Q: The target is an Aha1 domain superfamily protein from Intrasporangiaceae.

Target sequence: MNTDQIQDTISREIQIDAPRAIVWELVSQPGWWINDGAITDNTVEEKDGVWHVTNATHGRFPLLVDDTREQSYVAFRWAPWDERAVETGNTLVEFFLEGPDDGPVTVRVLESGFASIDLAPEKVAENYRDNESGWETELGALKTHLEGR

Starting minibinder: SEELKEELIEEMEELEEIVEELEEEGKMDEEEAEELKELIEALKEQMSDEDVPDEDLEEVIQIIKSMKWFLKFRGRLYIRAIINHLKKLIEKFQ

In silico complex, binder last:
């Protein structure tokens, strides 16, 4: 038996040389990471507690906002294509901001809930590694965008 | 409308191409890929052969686009969710 345990969470972080309020303004937007690896302007509409994020190329994504603590924390849940369906695999995405008001700011993402996915354990582990790389790319895009201003 | 049906078909064919690419790269096994391709083809037939209102065609287009994004950029985490939702779409339009 392979004794490696399936990780339930992904955690990545990056330091951004920008004022915390400016970093917060972007990071708190639902679905800001829905792009091709570079920050883009998505349309965000809320209806009945569900945030509908539309990317011009990639379509519409329903998300839930689970919690918000001004300039320090926001949590999103991927609502699958049917926001009333709970049998599909989804994860919780949390962003933490730490640092002084003038920066630098550490942004950490924590995505959790992978262990609840109905897949063979080796496939869950493989998907975990793929999703880790995705967050490194998106956090890098965030840094480039905010520091390149 | 005929324009929306053509757009939907194109989006679904692109989804199928992504499935085939993932299978070739070893990122999706044969059973998963076969199931997805069967569901994609079944939905294409349903949406082509019926008087589907434009608002439903637009909704499905947006869903297929997002499924392509999940497969390309978020990995295989969502294969089961995509399979399950394609089944629901097929049932909805029967």
């Amino acid at each position: 038996m392979n004794t490696d345990q399936i990780q339930d969470t992904i955690s990545r972080e990056i330091q951004i040389d920008a004022p915390r309020a400016i970093v917060w303004e972007l990071v708190s937007q639902p679905g800001w990471w829905i792009n091709d690896g570079a920050i883009t302007d998505n349309t965000v509409e809320e209806k009945d507690g569900v945030w509908h994020v539309t990317n011009a190329t990639h379509g519409r994504f329903p998300l839930l906002v689970d919690d918000t603590r001004e300039q320090s924390y926001v949590a999103f849940r991927w609502a699958p294509w049917d926001e009333r369906a709970v049998e599909t695999g989804n994860t919780l995405v949390e962003f933490f901001l730490e640092g002084p008001d003038d920066g630098p700011v550490t942004v950490r993402v924590l995505e959790s809930g992978f262990a609840s996915i109905d897949l063979a354990p080796e496939k869950v582990a493989e998907n975990y590694r793929d999703n880790e790389s995705g967050w490194e790319t998106e956090l890098g895009a965030l840094k480039t965008h905010l520091e390149g201003r | 409308s005929e324009e929306l049906k053509e757009e939907l078909i194109e989006e679904m064919e692109e989804l199928e191409e992504i499935v085939e690419e993932l299978e070739e790269e070893g990122k999706m096994d044969e059973e998963e890929a076969e199931e997805l391709k069967e569901l994609i083809e079944a939905l294409k037939e349903q949406m082509s052969d019926e008087d589907v209102p434009d608002e439903d065609l637009e909704e499905v287009i947006q869903i297929i686009k997002s499924m392509k994004w999940f497969l390309k950029f978020r990995g295989r985490l969502y294969i089961r969710a995509i399979i399950n939702h394609l089944k629901k779409l097929i049932e909805k339009f029967q």

A: All structures and binding effects here are computed predictions, not laboratory measurements.

Q: What does R76T do in the binder?

A: Predicted binding is stronger. Arg76, in a loop, formed salt bridges with target Glu126 and Asp130. Threonine gives these up, keeps the backbone hydrogen bond to target Asn127 and adds another to that residue. Binder Arg74 also gains a backbone bond to target Asn131. A short polar side chain may seat this loop better, and R76T joins the running best.

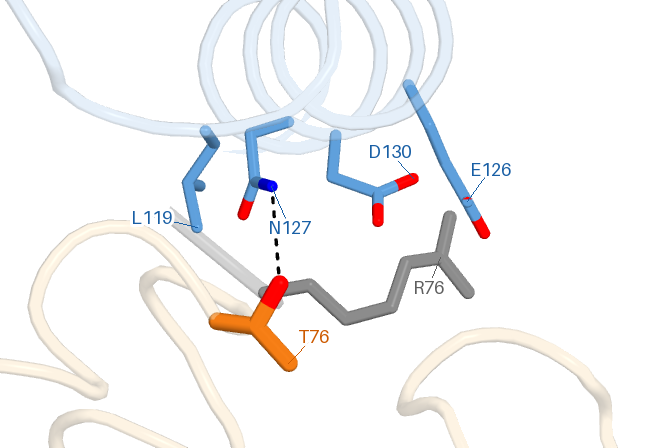
R76T near target Glu126, Asn127 and Asp130, with the old side chain gray, the new one orange and target residues blue. Each close-up shows one of several predicted models, with close polar atoms joined by dashes; a bond that most other predictions lack is treated as absent in the text.

Q: What about R74F with N84Q?

A: Computed binding goes down. Arg74, in binder helix 3, had a salt bridge to target Glu111 and hydrogen bonds to Asn131. Phenylalanine lies against both, and against target Trp78 and Phe114, but cannot replace that polar chemistry. Binder Leu77 also loses its backbone bond to target Asn127, while the new Gln84 only grazes the target.

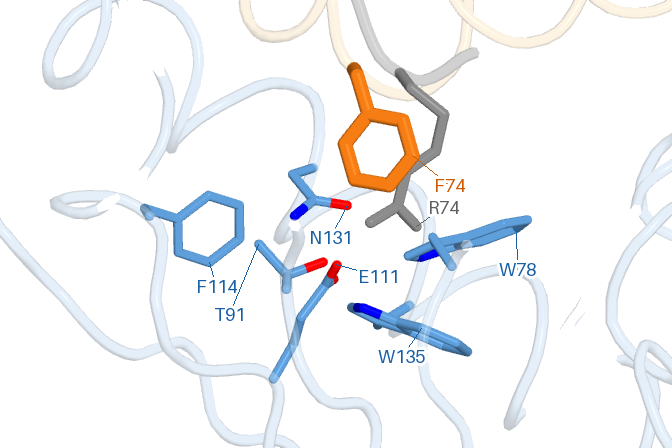
R74F among target Trp78, Glu111, Phe114 and Asn131.

Q: And Q62N with R74Q?

A: This design is inferior by the score. Asn62 stays against target Arg60, as glutamine did, and also meets Gly59. Gln74 hydrogen-bonds to target Glu111 and Ser133, but the salt bridge and Asn131 contacts vanish, as do the binder loop's backbone bonds to target Asn127. Either change could contribute.

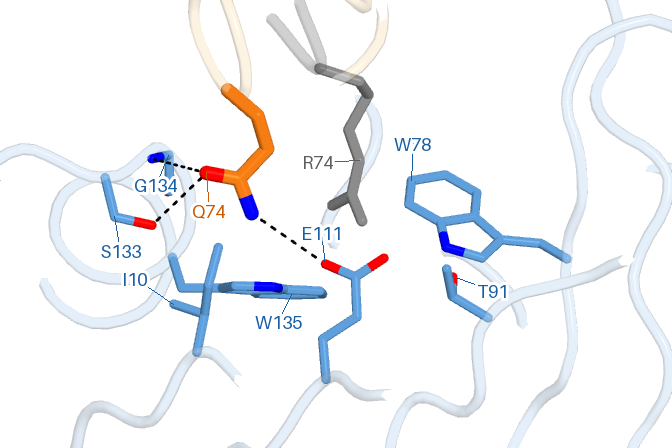
R74Q near target Glu111 and Ser133.

Q: How does K27Y with R74K fare?

A: It is less likely to bind, by the model. Tyr27 loses the contact lysine had with target Glu126. Lys74 keeps the salt bridge to target Glu111 but not the bonds to Asn131, and binder Leu77 again loses its bond to target Asn127. Charge alone may be insufficient at 74, though each replacement there comes with a second change.

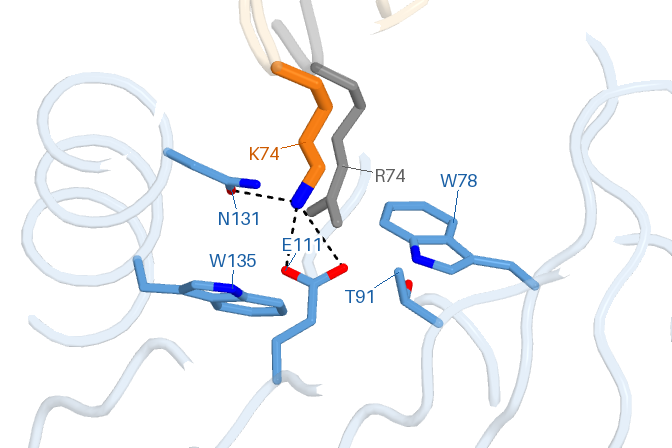
R74K near target Glu111 and Asn131.

Q: What follows from S66P with M67Y?

A: Predicted binding is weaker. Ser66, in helix 3, hydrogen-bonded to target Trp81 and, backbone to backbone, to His58. Proline, which lacks both a hydroxyl and an amide hydrogen and tends to distort helices, retains only the contact with target Phe61. Tyr67 loses methionine's contact with target Trp81. The two effects cannot be separated.

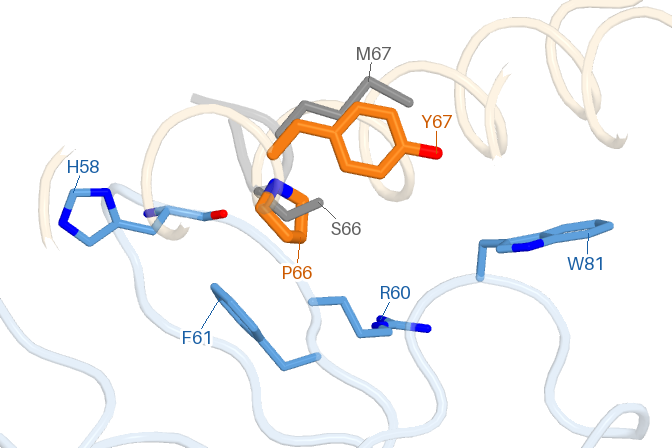
S66P and M67Y near target His58, Phe61 and Trp81.

Q: And E59D?

A: Computed binding is about the same. Glu59 had no lasting contact, whereas aspartate forms a salt bridge with target Arg60. Binder Ile63 meanwhile leaves target Trp81, perhaps offsetting the gain. The running best still carries only R76T.

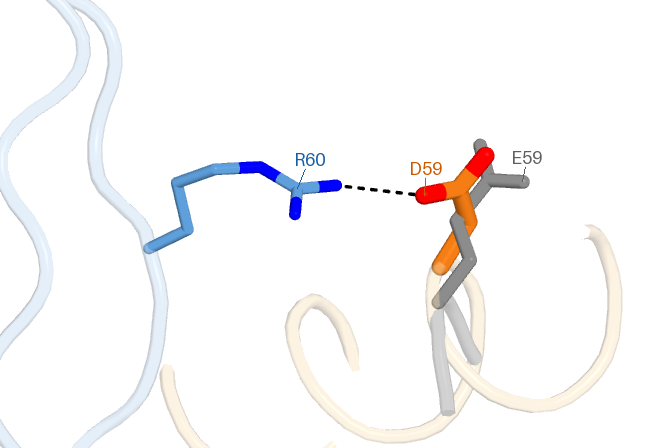
E59D beside target Arg60.

Q: What happens with H85A and K88W?

A: The design is superior by the score. In helix 4, Ala85 still touches target Trp81, as histidine did. Lys88 had no persistent partner in the running best, but tryptophan rests against target Trp81 and Asp82 and hydrogen-bonds to the latter. Binder Glu91 gains a salt bridge to target Arg84, and binder Gln62 a backbone bond to target Arg60. The smaller alanine may make room for the large ring. Both changes carry forward.

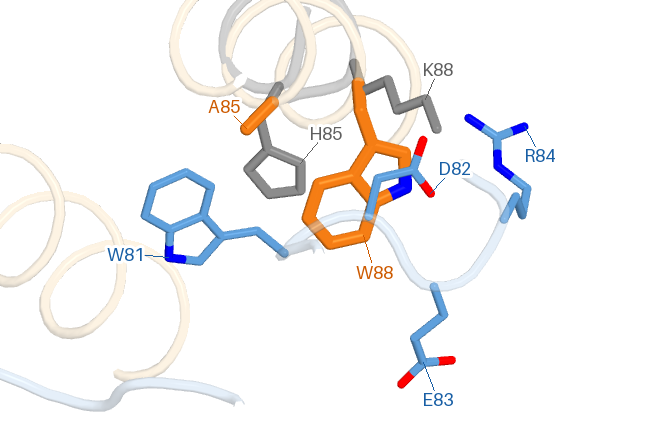
K88W and H85A near target Trp81, Asp82 and Arg84.

Q: What about D29Q with W88K?

A: Computed binding goes down. Gln29 loses the salt bridge aspartate made with target Lys123. Lys88 pairs with target Asp82 but gives up the contact with Trp81, and binder Glu91 parts from target Arg84. This fits a preference for tryptophan at 88, although D29Q may share the cost.

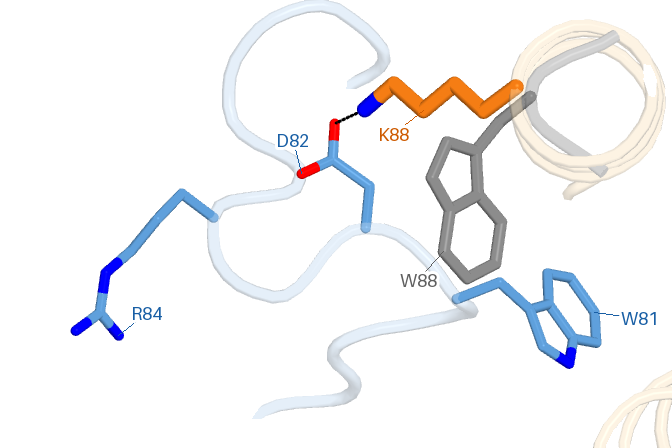
W88K near target Trp81, Asp82 and Arg84.

Q: How do K65I and R80Y turn out?

A: Predicted binding is much weaker. Ile65 touches target His58 and Gly59 just as lysine did, and binder position 80 stays out of regular contact with either side chain. Binder Gln62 loses its backbone bond to target Arg60, but the contacts hardly explain so large a drop.

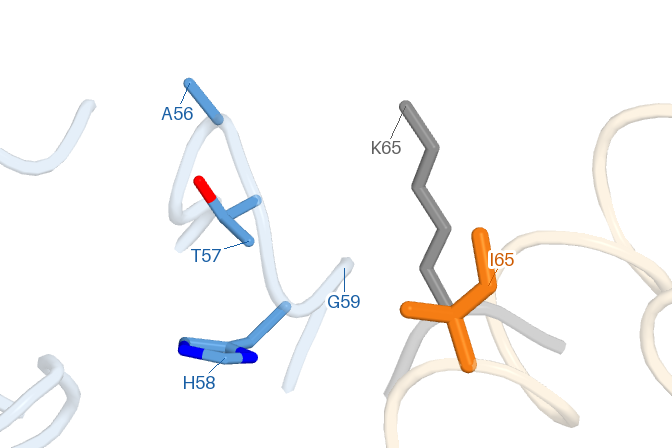
K65I beside target His58 and Gly59.

Q: And W69M with L77S?

A: That design is far less likely to bind, by the model. Trp69 nestled among target Ile34, His58, Phe61 and Trp78 and hydrogen-bonded to the backbone of Asn35. Methionine reaches only His58 and Phe61. Leu77 lay against target Phe114, Ile117 and Asn127, whereas serine merely brushes the surface and loses the backbone bond to Asn127. Both sites probably need hydrophobic bulk, but their separate weights are unknown.

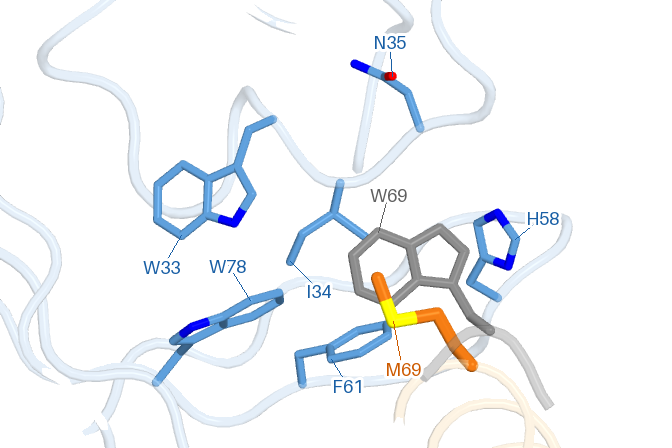
W69M among target Ile34, Asn35, His58, Phe61 and Trp78.

Q: What do Q62R and I82T do?

A: They give a design far inferior by the score. Arg62 keeps glutamine's backbone bond to target Arg60 but puts like charges close together. Thr82, smaller and more polar than isoleucine, almost loses touch with target Trp81. Repulsion and poorer packing are both plausible causes.

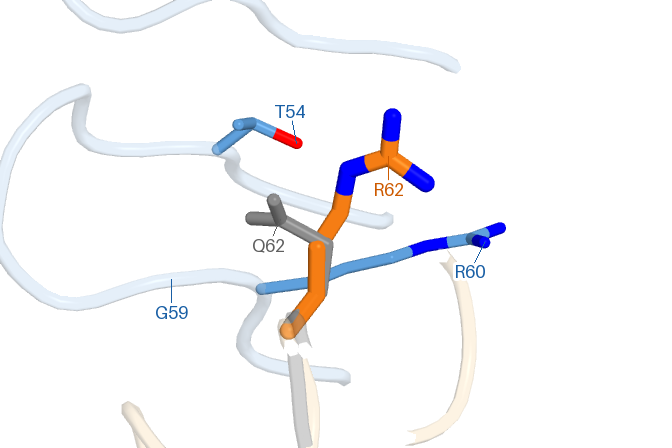
Q62R near target Gly59 and Arg60.

Q: What about S48K with M67F?

A: Computed binding goes up. Position 48, in binder helix 2, has no lasting target contact as serine or lysine. Phe67 touches target Trp81, as methionine did, and its ring may fit better there. Tyrosine lost that contact, though alongside Pro66, so an aromatic ring is no guarantee. The contacts do not settle which change helps, and both enter the running best.

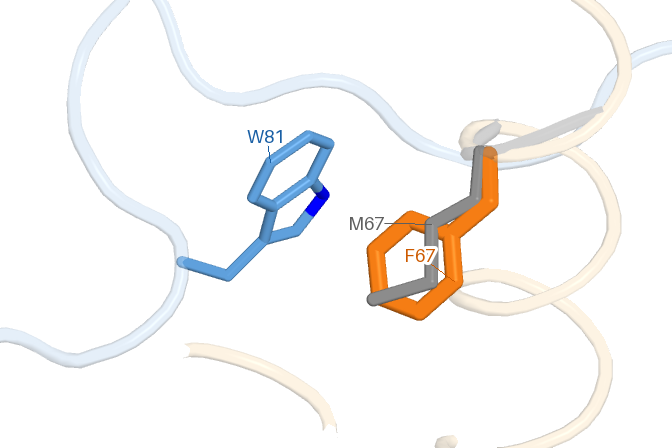
M67F beside target Trp81.

Q: And E91N?

A: Predicted binding is weaker. Glu91, in helix 4, formed a salt bridge with target Arg84, and the shorter, neutral asparagine finds no regular partner. Since this change comes alone, it suggests that the charge pair matters.

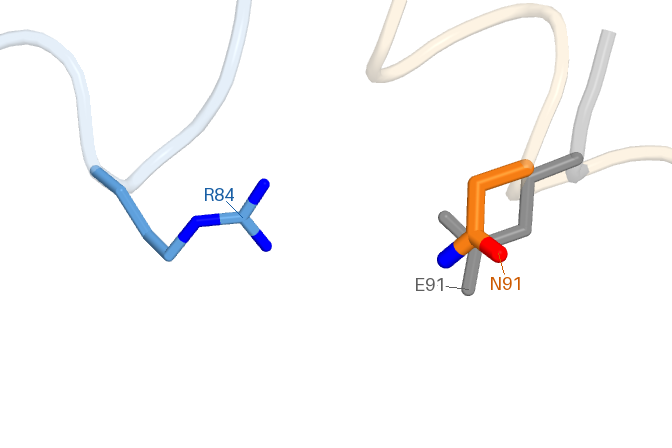
E91N near target Arg84.

Q: How does F70M with Y78F fare?

A: It is about level by the score. Met70 touches target Phe61, Trp78 and Trp81, just as phenylalanine did, so a flexible hydrophobic side chain seems acceptable. Binder Phe78 keeps tyrosine's contact with target Trp78 and adds Asn90. Neither change is kept.

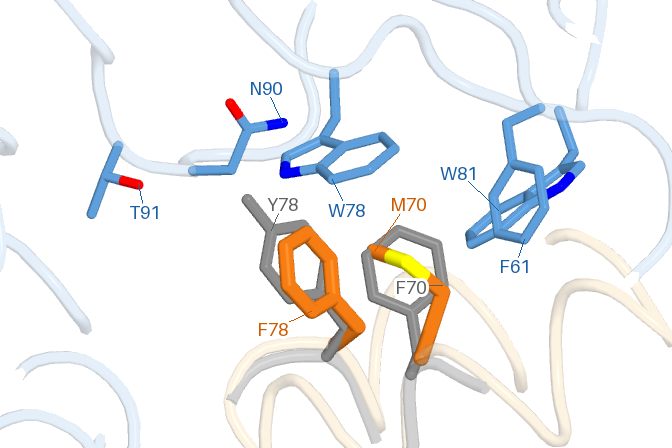
F70M and Y78F near target Phe61, Trp78, Trp81 and Asn90.

Q: And F73K with Y78F?

A: The design is about as likely to bind, by the model. Phe73 only skimmed target Asp36 and His58, and lysine likewise skims Asn35, Asp36 and Asn131. Binder Phe78 again meets target Trp78 and Asn90, suggesting that the tyrosine hydroxyl is dispensable. The running best stands.

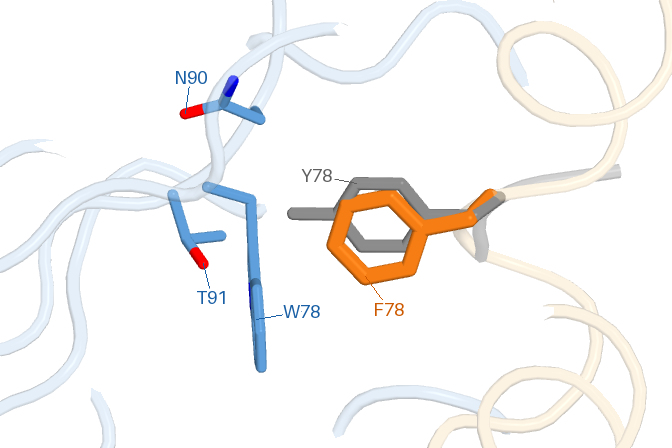
Y78F near target Trp78 and Asn90.

Q: What does N84K do?

A: Computed binding is essentially unchanged. Neither asparagine nor lysine at this helix 4 position holds a contact with the target, and the change is not kept.

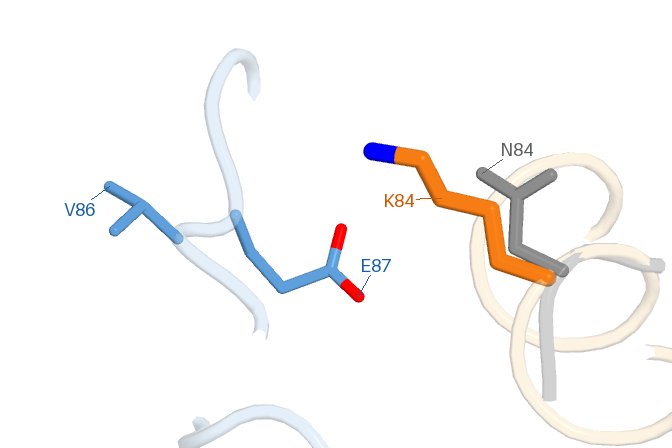
N84K near target Val86 and Glu87.

Q: Which design is best overall?

A: The one carrying S48K, M67F, R76T, H85A and K88W. Its predicted binding is much stronger than the starting design's, and the model is confident in its interface.

Final sequence: SEELKEELIEEMEELEEIVEELEEEGKMDEEEAEELKELIEALKEQMKDEDVPDEDLEEVIQIIKSFKWFLKFRGTLYIRAIINALKWLIEKFQ

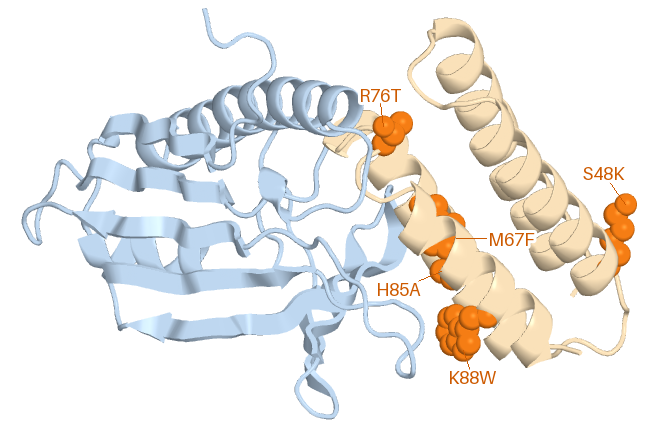
The final complex, with the target pale blue, the binder pale orange and side chains that differ from the start as orange spheres.

Q: What does this target want from a binder?

A: The predictions favor hydrophobic cover for its aromatic residues. Binder Trp69 and Phe70, or methionine at 70, meet target Phe61 and Trp78. Binder Phe67, Ile82, a small Ala85 and a large Trp88 gather around target Trp81, while binder Leu77 covers target Ile117.

They also favor well-placed polar groups: binder Ser66 bonding to target His58 and Trp81, binder Arg74 to target Glu111 and Asn131, binder Thr76 to target Asn127, and an acidic binder Glu91 facing target Arg84. Binder positions 59, 73, 78 and 84 look more tolerant.

They disfavor removing the charge at binder position 91. On less certain evidence from paired changes, they also argue against replacing Arg74, proline at 66, a positive charge at 62, K65I together with R80Y, and shrinking the hydrophobic side chains at 69, 77, 82 or 88.